# Mutational analysis of a minibinder against LYR motif containing 4

The binder covered a largely helical surface of LYR motif containing 4 (from Boreoeutheria), where lysines and arginines lay alongside exposed aromatic and aliphatic side chains. It was a 64-residue minibinder that met this surface with two helices. All structures and binding effects described here, however plausible, were predicted rather than measured.

Target sequence: MAASSRARVLDLYRAMLRESKQFSAYNYRTYAIRKIRDAFRENKNMKDPVEIQALVNKAKRDLEMIRRQVHIGQLYSTDKLIIENQEKPKT

Starting binder sequence: MSVEELERLIRESMRDLRRFLREAINENGGGELSEDDFDFYLFFYRNIIILLIAYRRRRRRRRQ

Predicted starting complex, target first:
């Protein structure tokens, strides 16, 4: 009966799906979404509180990783525009 | 973005890559990465290289 811990796991998976949709490259976006859905299916019936807490911890790390990689992609789209404007050797 | 933030992103991304590879290899029973896992590894590695190039450029400008 770990309903609040399951709710945390579900919220983390939903956040990971939301963040993964921001990957610009189709192959990476679909890969991430598929892996998250597979992880949800494999673990949706988990009942052991210790294992559920381990899932929460892993999901937190995975969410941070996804956000970081999405952030890097955004930086390089924005940084390329900023760098090109700042580097205007023609002006 | 500061040099310190880039350095942190690089360290964190390298740690994440190592963790990703370990998990992917374990899921395949210690065998080869699947094609999809390998493609994601290359994407991950590409992002780290981009960060390293940006870090070197900003580090050099800062020191000059």

In the starting model, binder helix 1 ran along target Lys58, Arg61, Met65, Arg68 and Gln69. Helix 2 extended from target Tyr31, Arg34 and Lys35, past Phe23 and Tyr28, to Ile72 and Tyr76. All mutations were made in the binder, and each design was compared with its parent, the best design up to that point.

## 1. R19K+F44Y

For the binder carrying R19K+F44Y, predicted association with the target was disfavored relative to the parent. In helix 1, Lys19 stayed near the like charge of target Arg61 but lacked the packing that Arg19 had provided. In helix 2, Tyr44 retained the contact of Phe44 with target Gln69 but not with Met65.

Elsewhere, binder Ser13 lost its hydrogen bond to target Gln69, and binder Phe20 and Leu51 left target Tyr31 and Tyr76, respectively. Binder Ile50 gained a contact with target Leu81. The outcome could not be assigned to either mutation, and neither was kept.

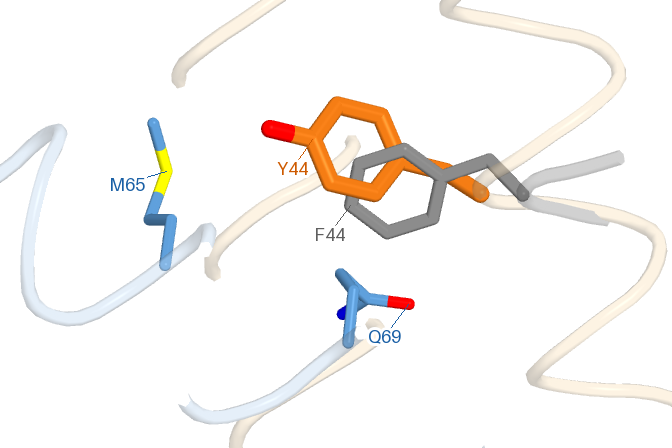
F44Y beside target Met65 and Gln69, with the old side chain in gray, the new one in orange and target residues in blue. Throughout, dashed lines are the polar contacts of just the one model drawn; the description keeps to bonds found in a majority of the models.

## 2. D36E

When D36E was introduced, the modelled complex was about as tight as the parent's. Like Asp36, the longer Glu36 in helix 2 lay against target Tyr31 and formed a salt bridge with Arg34. Either acid apparently reached this partner, and Asp36 was retained.

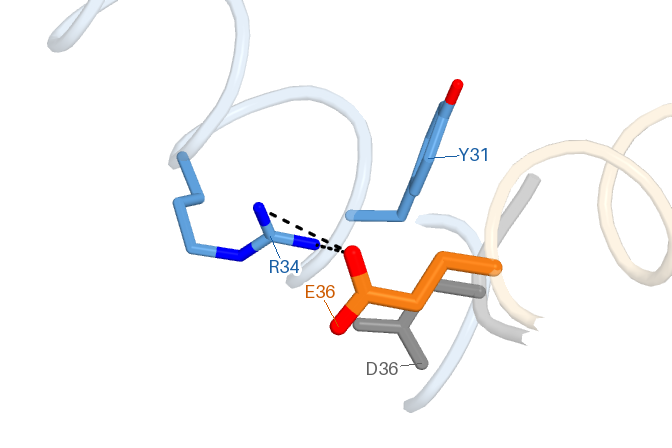
D36E with target Tyr31 and Arg34.

## 3. F43Y+I50A

F43Y+I50A came out ahead of the parent in predicted binding. In helix 2, Phe43 had touched target Phe23 and Tyr28, whereas Tyr43 made steady contact only with Tyr28 in this model. Ala50 still met target Tyr76, as the larger Ile50 had.

Tyrosine preserves the ring and adds a hydrogen-bonding group, while alanine reduces bulk and favors a helix. Either could have helped, but the contacts did not explain the gain. This design became the parent.

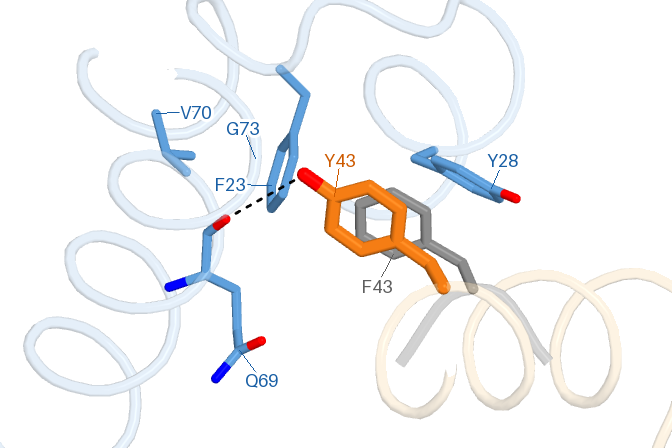
F43Y among target Phe23, Tyr28, Gln69, Val70 and Gly73.

## 4. N47H

With N47H, computed association was on par with the parent. Asn47 in helix 2 had hydrogen-bonded to target Gln69 and rested against Ile72. His47 preserved both interactions and added packing against Gln69. The shared hydrogen-bonding ability seemed to matter more than the extra surface, and Asn47 stayed.

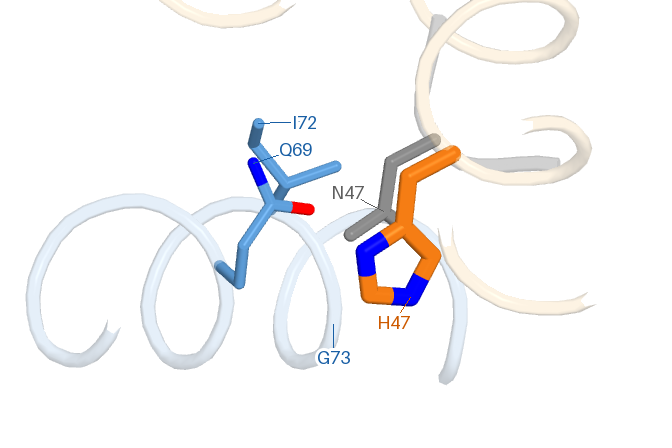
N47H with target Gln69, Ile72 and Gly73.

## 5. A50V

Introducing A50V left the predicted strength of the complex essentially unchanged. Val50 maintained the contact of Ala50 with target Tyr76 and also reached Leu81. This part of helix 2 thus accepted a branched side chain without evident benefit, and Ala50 was kept.

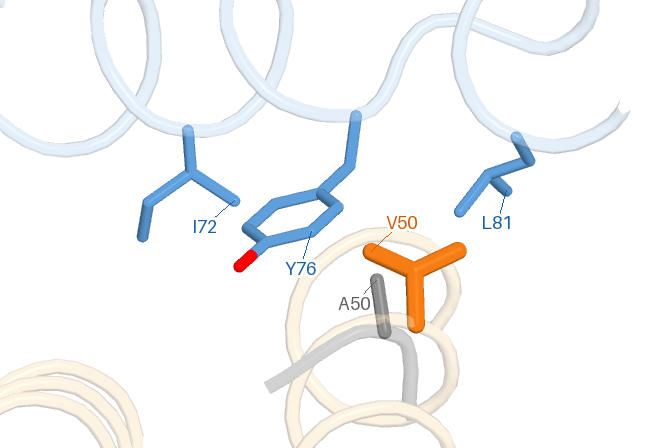
A50V near target Ile72, Tyr76 and Leu81.

## 6. R15E

R15E placed the binder ahead of the parent in the predictions. Neither Arg15 nor Glu15, in helix 1, touched the target consistently, so direct contacts did not account for the result. Replacing a positive charge with a negative one may have suited the basic target surface at longer range, or altered charge pairing within the helix. The mutation was carried forward.

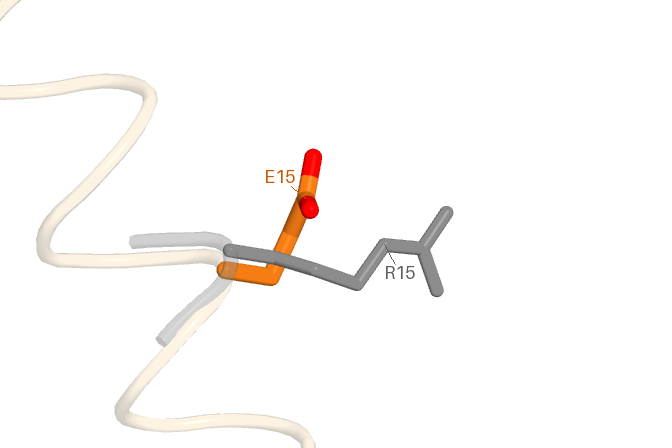
R15E, with no target residue close enough to be drawn.

## 7. F20Y

For the F20Y binder, modelled association was less favorable than for the parent. Phe20 in helix 1 had lain against target Tyr31, and Tyr20 exchanged that contact for a hydrogen bond to Lys35. At the same time, binder Glu27 lost its salt bridge to that lysine, binder Phe40 left target Phe23, and binder Arg46 lost a hydrogen bond to the backbone of target Tyr76.

The hydroxyl may have competed with an existing charge pair and shifted the binder. Phe20 was retained.

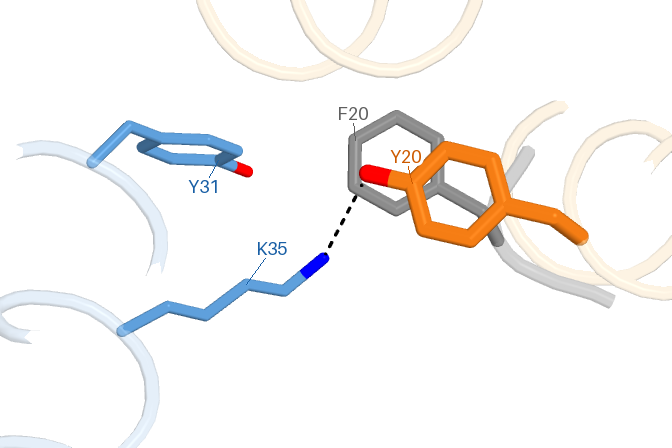
F20Y with target Tyr31 and Lys35.

## 8. Y43W

When Y43W was introduced, the complex was predicted to be weaker. In the current parent, binder Tyr43 contacted target Phe23, Tyr28 and Gln69 and hydrogen-bonded to the Gln69 backbone. Trp43 touched Ala25 and Tyr28, giving up Phe23 and both interactions with Gln69. The larger indole, which lacks the terminal hydroxyl, probably could not sit in the same way, and it was not adopted.

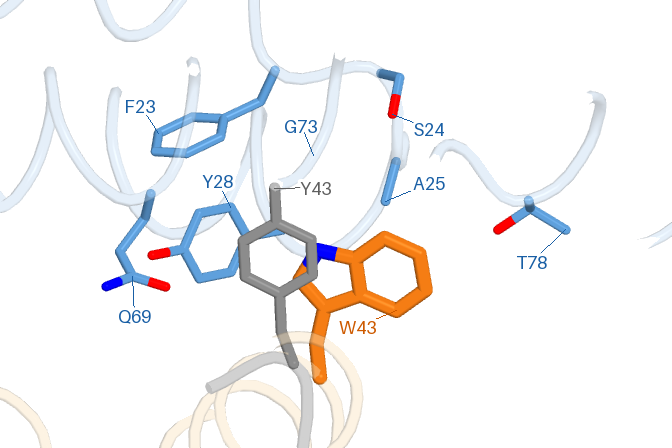
Y43W among target residues including Phe23, Ala25, Tyr28 and Gln69.

## 9. E12P+E27T

E12P+E27T fell behind the parent in computed binding. Both mutations removed a salt bridge from helix 1. Pro12 still touched target Arg68 but could not pair with its charge as Glu12 had, and Thr27 had no persistent contact in place of the Glu27 bridge to target Lys35. Binder Arg46 traded its hydrogen bond to the target Tyr76 backbone for contact with Thr78, and binder Met1 gained contact with target Leu75.

Proline may also have distorted the helix, but the individual effects were not separated. Both glutamates were kept.

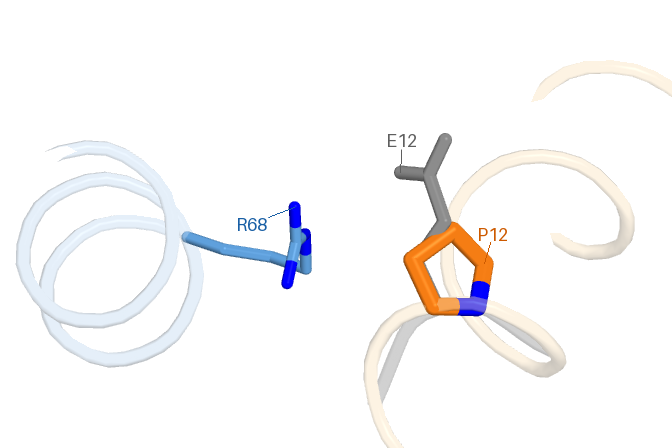
E12P beside target Arg68.

## 10. D16M

For the binder carrying D16M, predicted association was strongly disfavored relative to the parent. Asp16 in helix 1 had combined a salt bridge to target Arg68, a hydrogen bond to Gln69 and packing against Met65. Met16 lay against target Glu64, Met65 and Arg68 but made neither polar interaction.

The loss spread further: binder Glu12 no longer packed against target Arg68, binder Ser13 lost its hydrogen bond to target Gln69, and binder Tyr43 lost its packing on that glutamine. The short carboxylate appeared to organize a network that hydrophobic contact could not replace, and Asp16 remained.

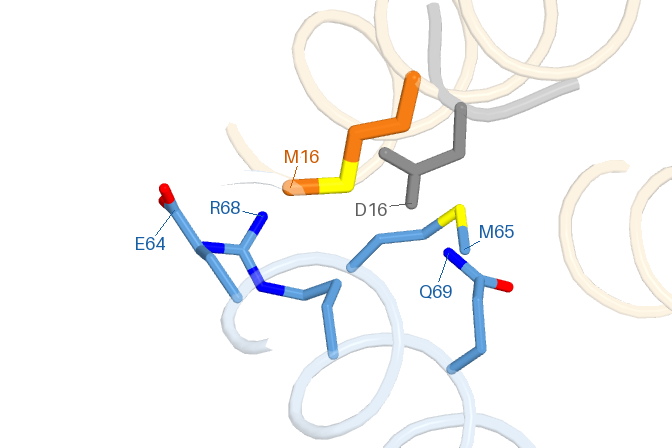
D16M with target Glu64, Met65, Arg68 and Gln69.

## 11. R61I

With R61I, the modelled complex was no tighter or weaker to any clear degree. Binder Arg61, near the end of helix 2, had no lasting target contact, and neither did Ile61. Removing a positive charge was therefore not beneficial everywhere on the binder, and the parent was unchanged.

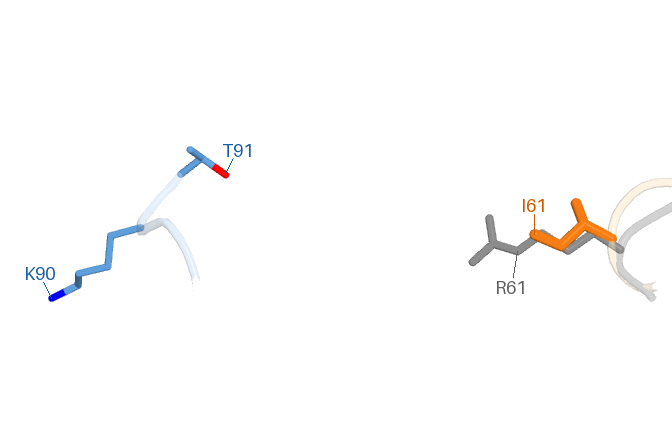
Binder mutation R61I near target Lys90 and Thr91.

## 12. R19K

Tested alone, R19K came out behind the parent in predicted binding. Binder Arg19 had packed against target Arg61 despite their like charges, whereas Lys19 only grazed it. Flat guanidinium groups can stack on one another, which may explain why lysine was an inadequate substitute. Arg19 was retained. The result also suggested that R19K could have contributed to the loss in design 1.

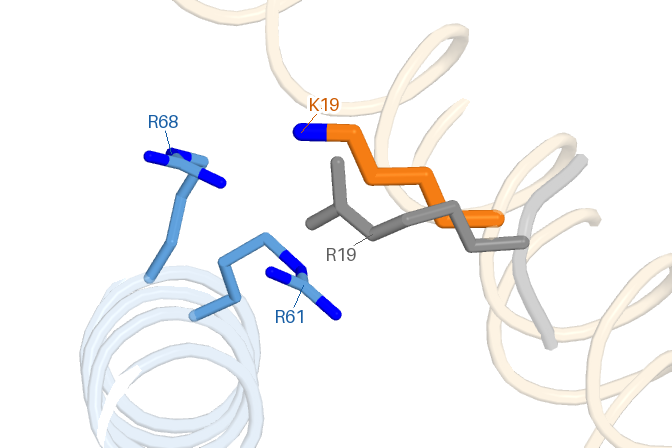
R19K near target Arg61 and Arg68.

## 13. D37Y

With D37Y, computed association was disfavored relative to the parent. Asp37 in helix 2 had lain against target Tyr31, hydrogen-bonded to it and formed a salt bridge with Lys35. Tyr37 made only marginal contact with Tyr31. A small acid could serve both the target hydroxyl and the amine, which a bulky neutral ring apparently could not, and Asp37 stayed.

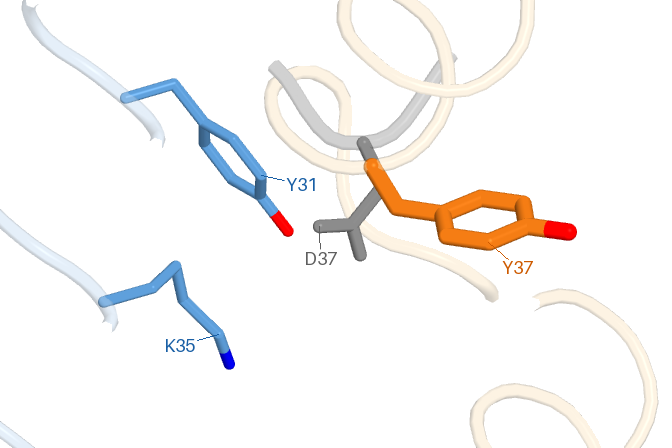
D37Y with target Tyr31 and Lys35.

## 14. R57T

When R57T was introduced, the predicted complex was about as strong as before. Arg57, late in helix 2, had only brushed target Glu84 and Asn85, and Thr57 made no regular contact. These peripheral interactions seemed to contribute little, and the mutation was not carried forward.

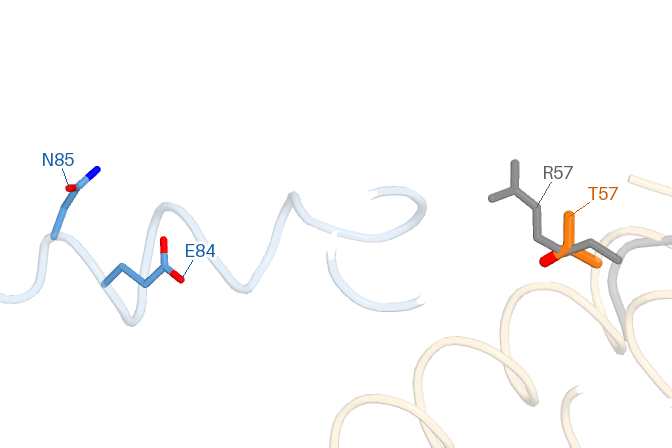
R57T near target Glu84 and Asn85.

## 15. F44I

F44I came out ahead of the parent in modelled binding. Phe44 in helix 2 had touched target Met65 and Gln69, while Ile44 touched only Gln69. The contacts alone did not explain the gain, since Tyr44 in design 1 had also lost Met65. A smaller aliphatic side chain may have fitted more easily beside the polar network around Gln69. This design became the parent.

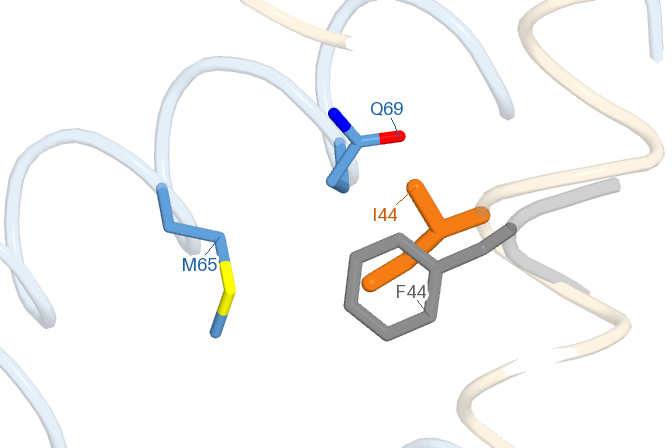
F44I with target Met65 and Gln69.

## 16. D39S+Y43E

For the binder carrying D39S+Y43E, predicted association was far less favorable than for the parent. In helix 2, Asp39 had been at the edge of contact with target Tyr28, and Ser39 had no stable partner. Glu43 still touched Tyr28 but lost the packing of Tyr43 against target Phe23 and Gln69, along with its backbone hydrogen bond. Binder Phe40 gained contact with target Met65.

Placing a charge in this aromatic site was the likelier cause, although neither mutation was tested alone. Both were discarded.

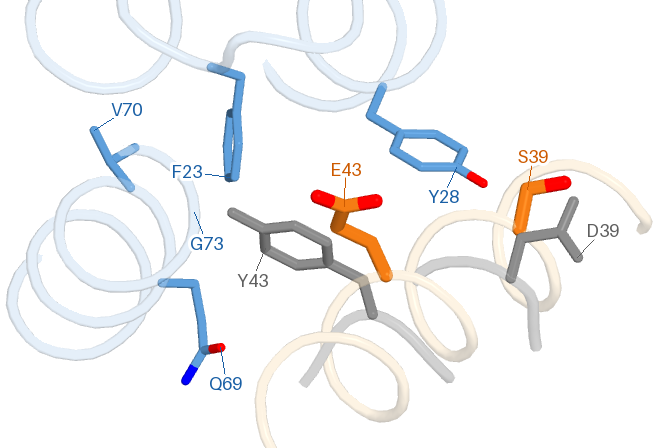
Y43E and D39S with target Phe23, Tyr28, Gln69, Val70 and Gly73.

## 17. S13E+D37L

When S13E+D37L was introduced, the complex was predicted to be much weaker. In the parent, Ser13 in helix 1 had hydrogen-bonded to target Gln69, and Asp37 in helix 2 had engaged target Tyr31 and Lys35. The mutant could not be placed reliably on the target, so its contacts were unknown.

Leucine cannot make the polar interactions of Asp37, and glutamate may have crowded the space occupied by Ser13, but their separate effects were unresolved. Neither was kept.

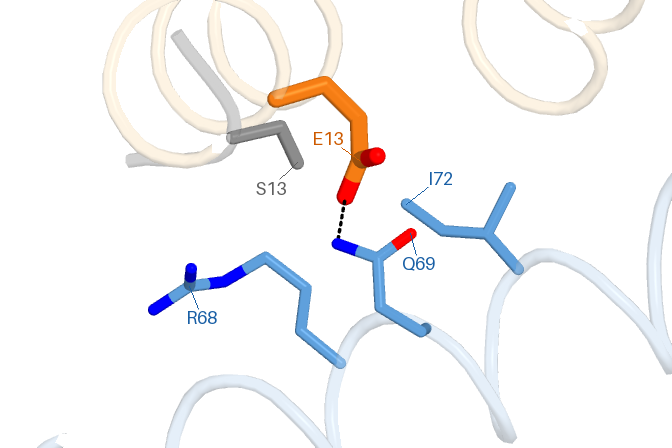
S13E near target Arg68, Gln69 and Ile72.

## Best design and target preferences

Design 15, carrying R15E+F43Y+F44I+I50A, was the best overall. It was predicted to bind far better than the starting binder, and its interface was modelled with confidence.

Final binder sequence: MSVEELERLIRESMEDLRRFLREAINENGGGELSEDDFDFYLYIYRNIIALLIAYRRRRRRRRQ

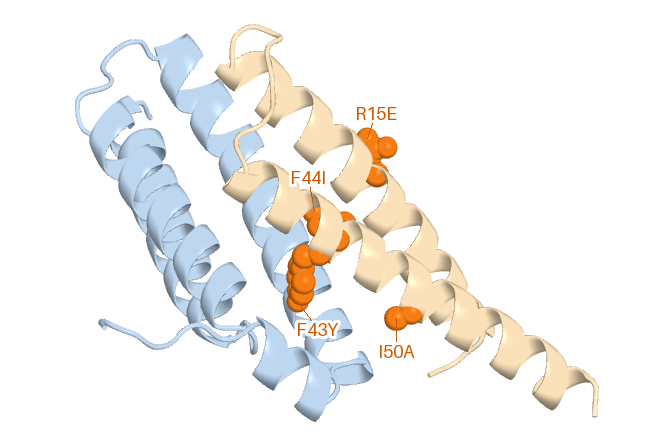
The final complex, with the target in pale blue, the binder in pale orange and side chains that differ from the start as orange spheres.

The predictions favored a polar network around target Arg68 and Gln69. Binder Asp16 engaged both, supported by an acid at position 12 and hydrogen-bonding residues at 13 and 47. Around target Tyr31, Arg34 and Lys35, they favored aspartate at binder position 37 and accepted either acid at 36. Binder Glu23 added a salt bridge to target Lys58.

Target Phe23 and Tyr28 were met by binder Phe40 and Tyr43, with tyrosine preferred to tryptophan at 43. The models also preferred isoleucine to phenylalanine at binder position 44, arginine to lysine at 19 and glutamate to arginine at the noncontacting position 15. Alanine or valine at binder position 50 sufficed against target Tyr76, and the changes tried at binder positions 57 and 61 made little difference.

The predictions argued against replacing binder Asp16 or Asp37 with hydrophobic or aromatic residues, and against adding a hydroxyl to binder Phe20. Less directly, because the evidence came from paired mutations, they discouraged a charge at binder position 43 and the loss of the helix 1 acids at positions 12 and 27.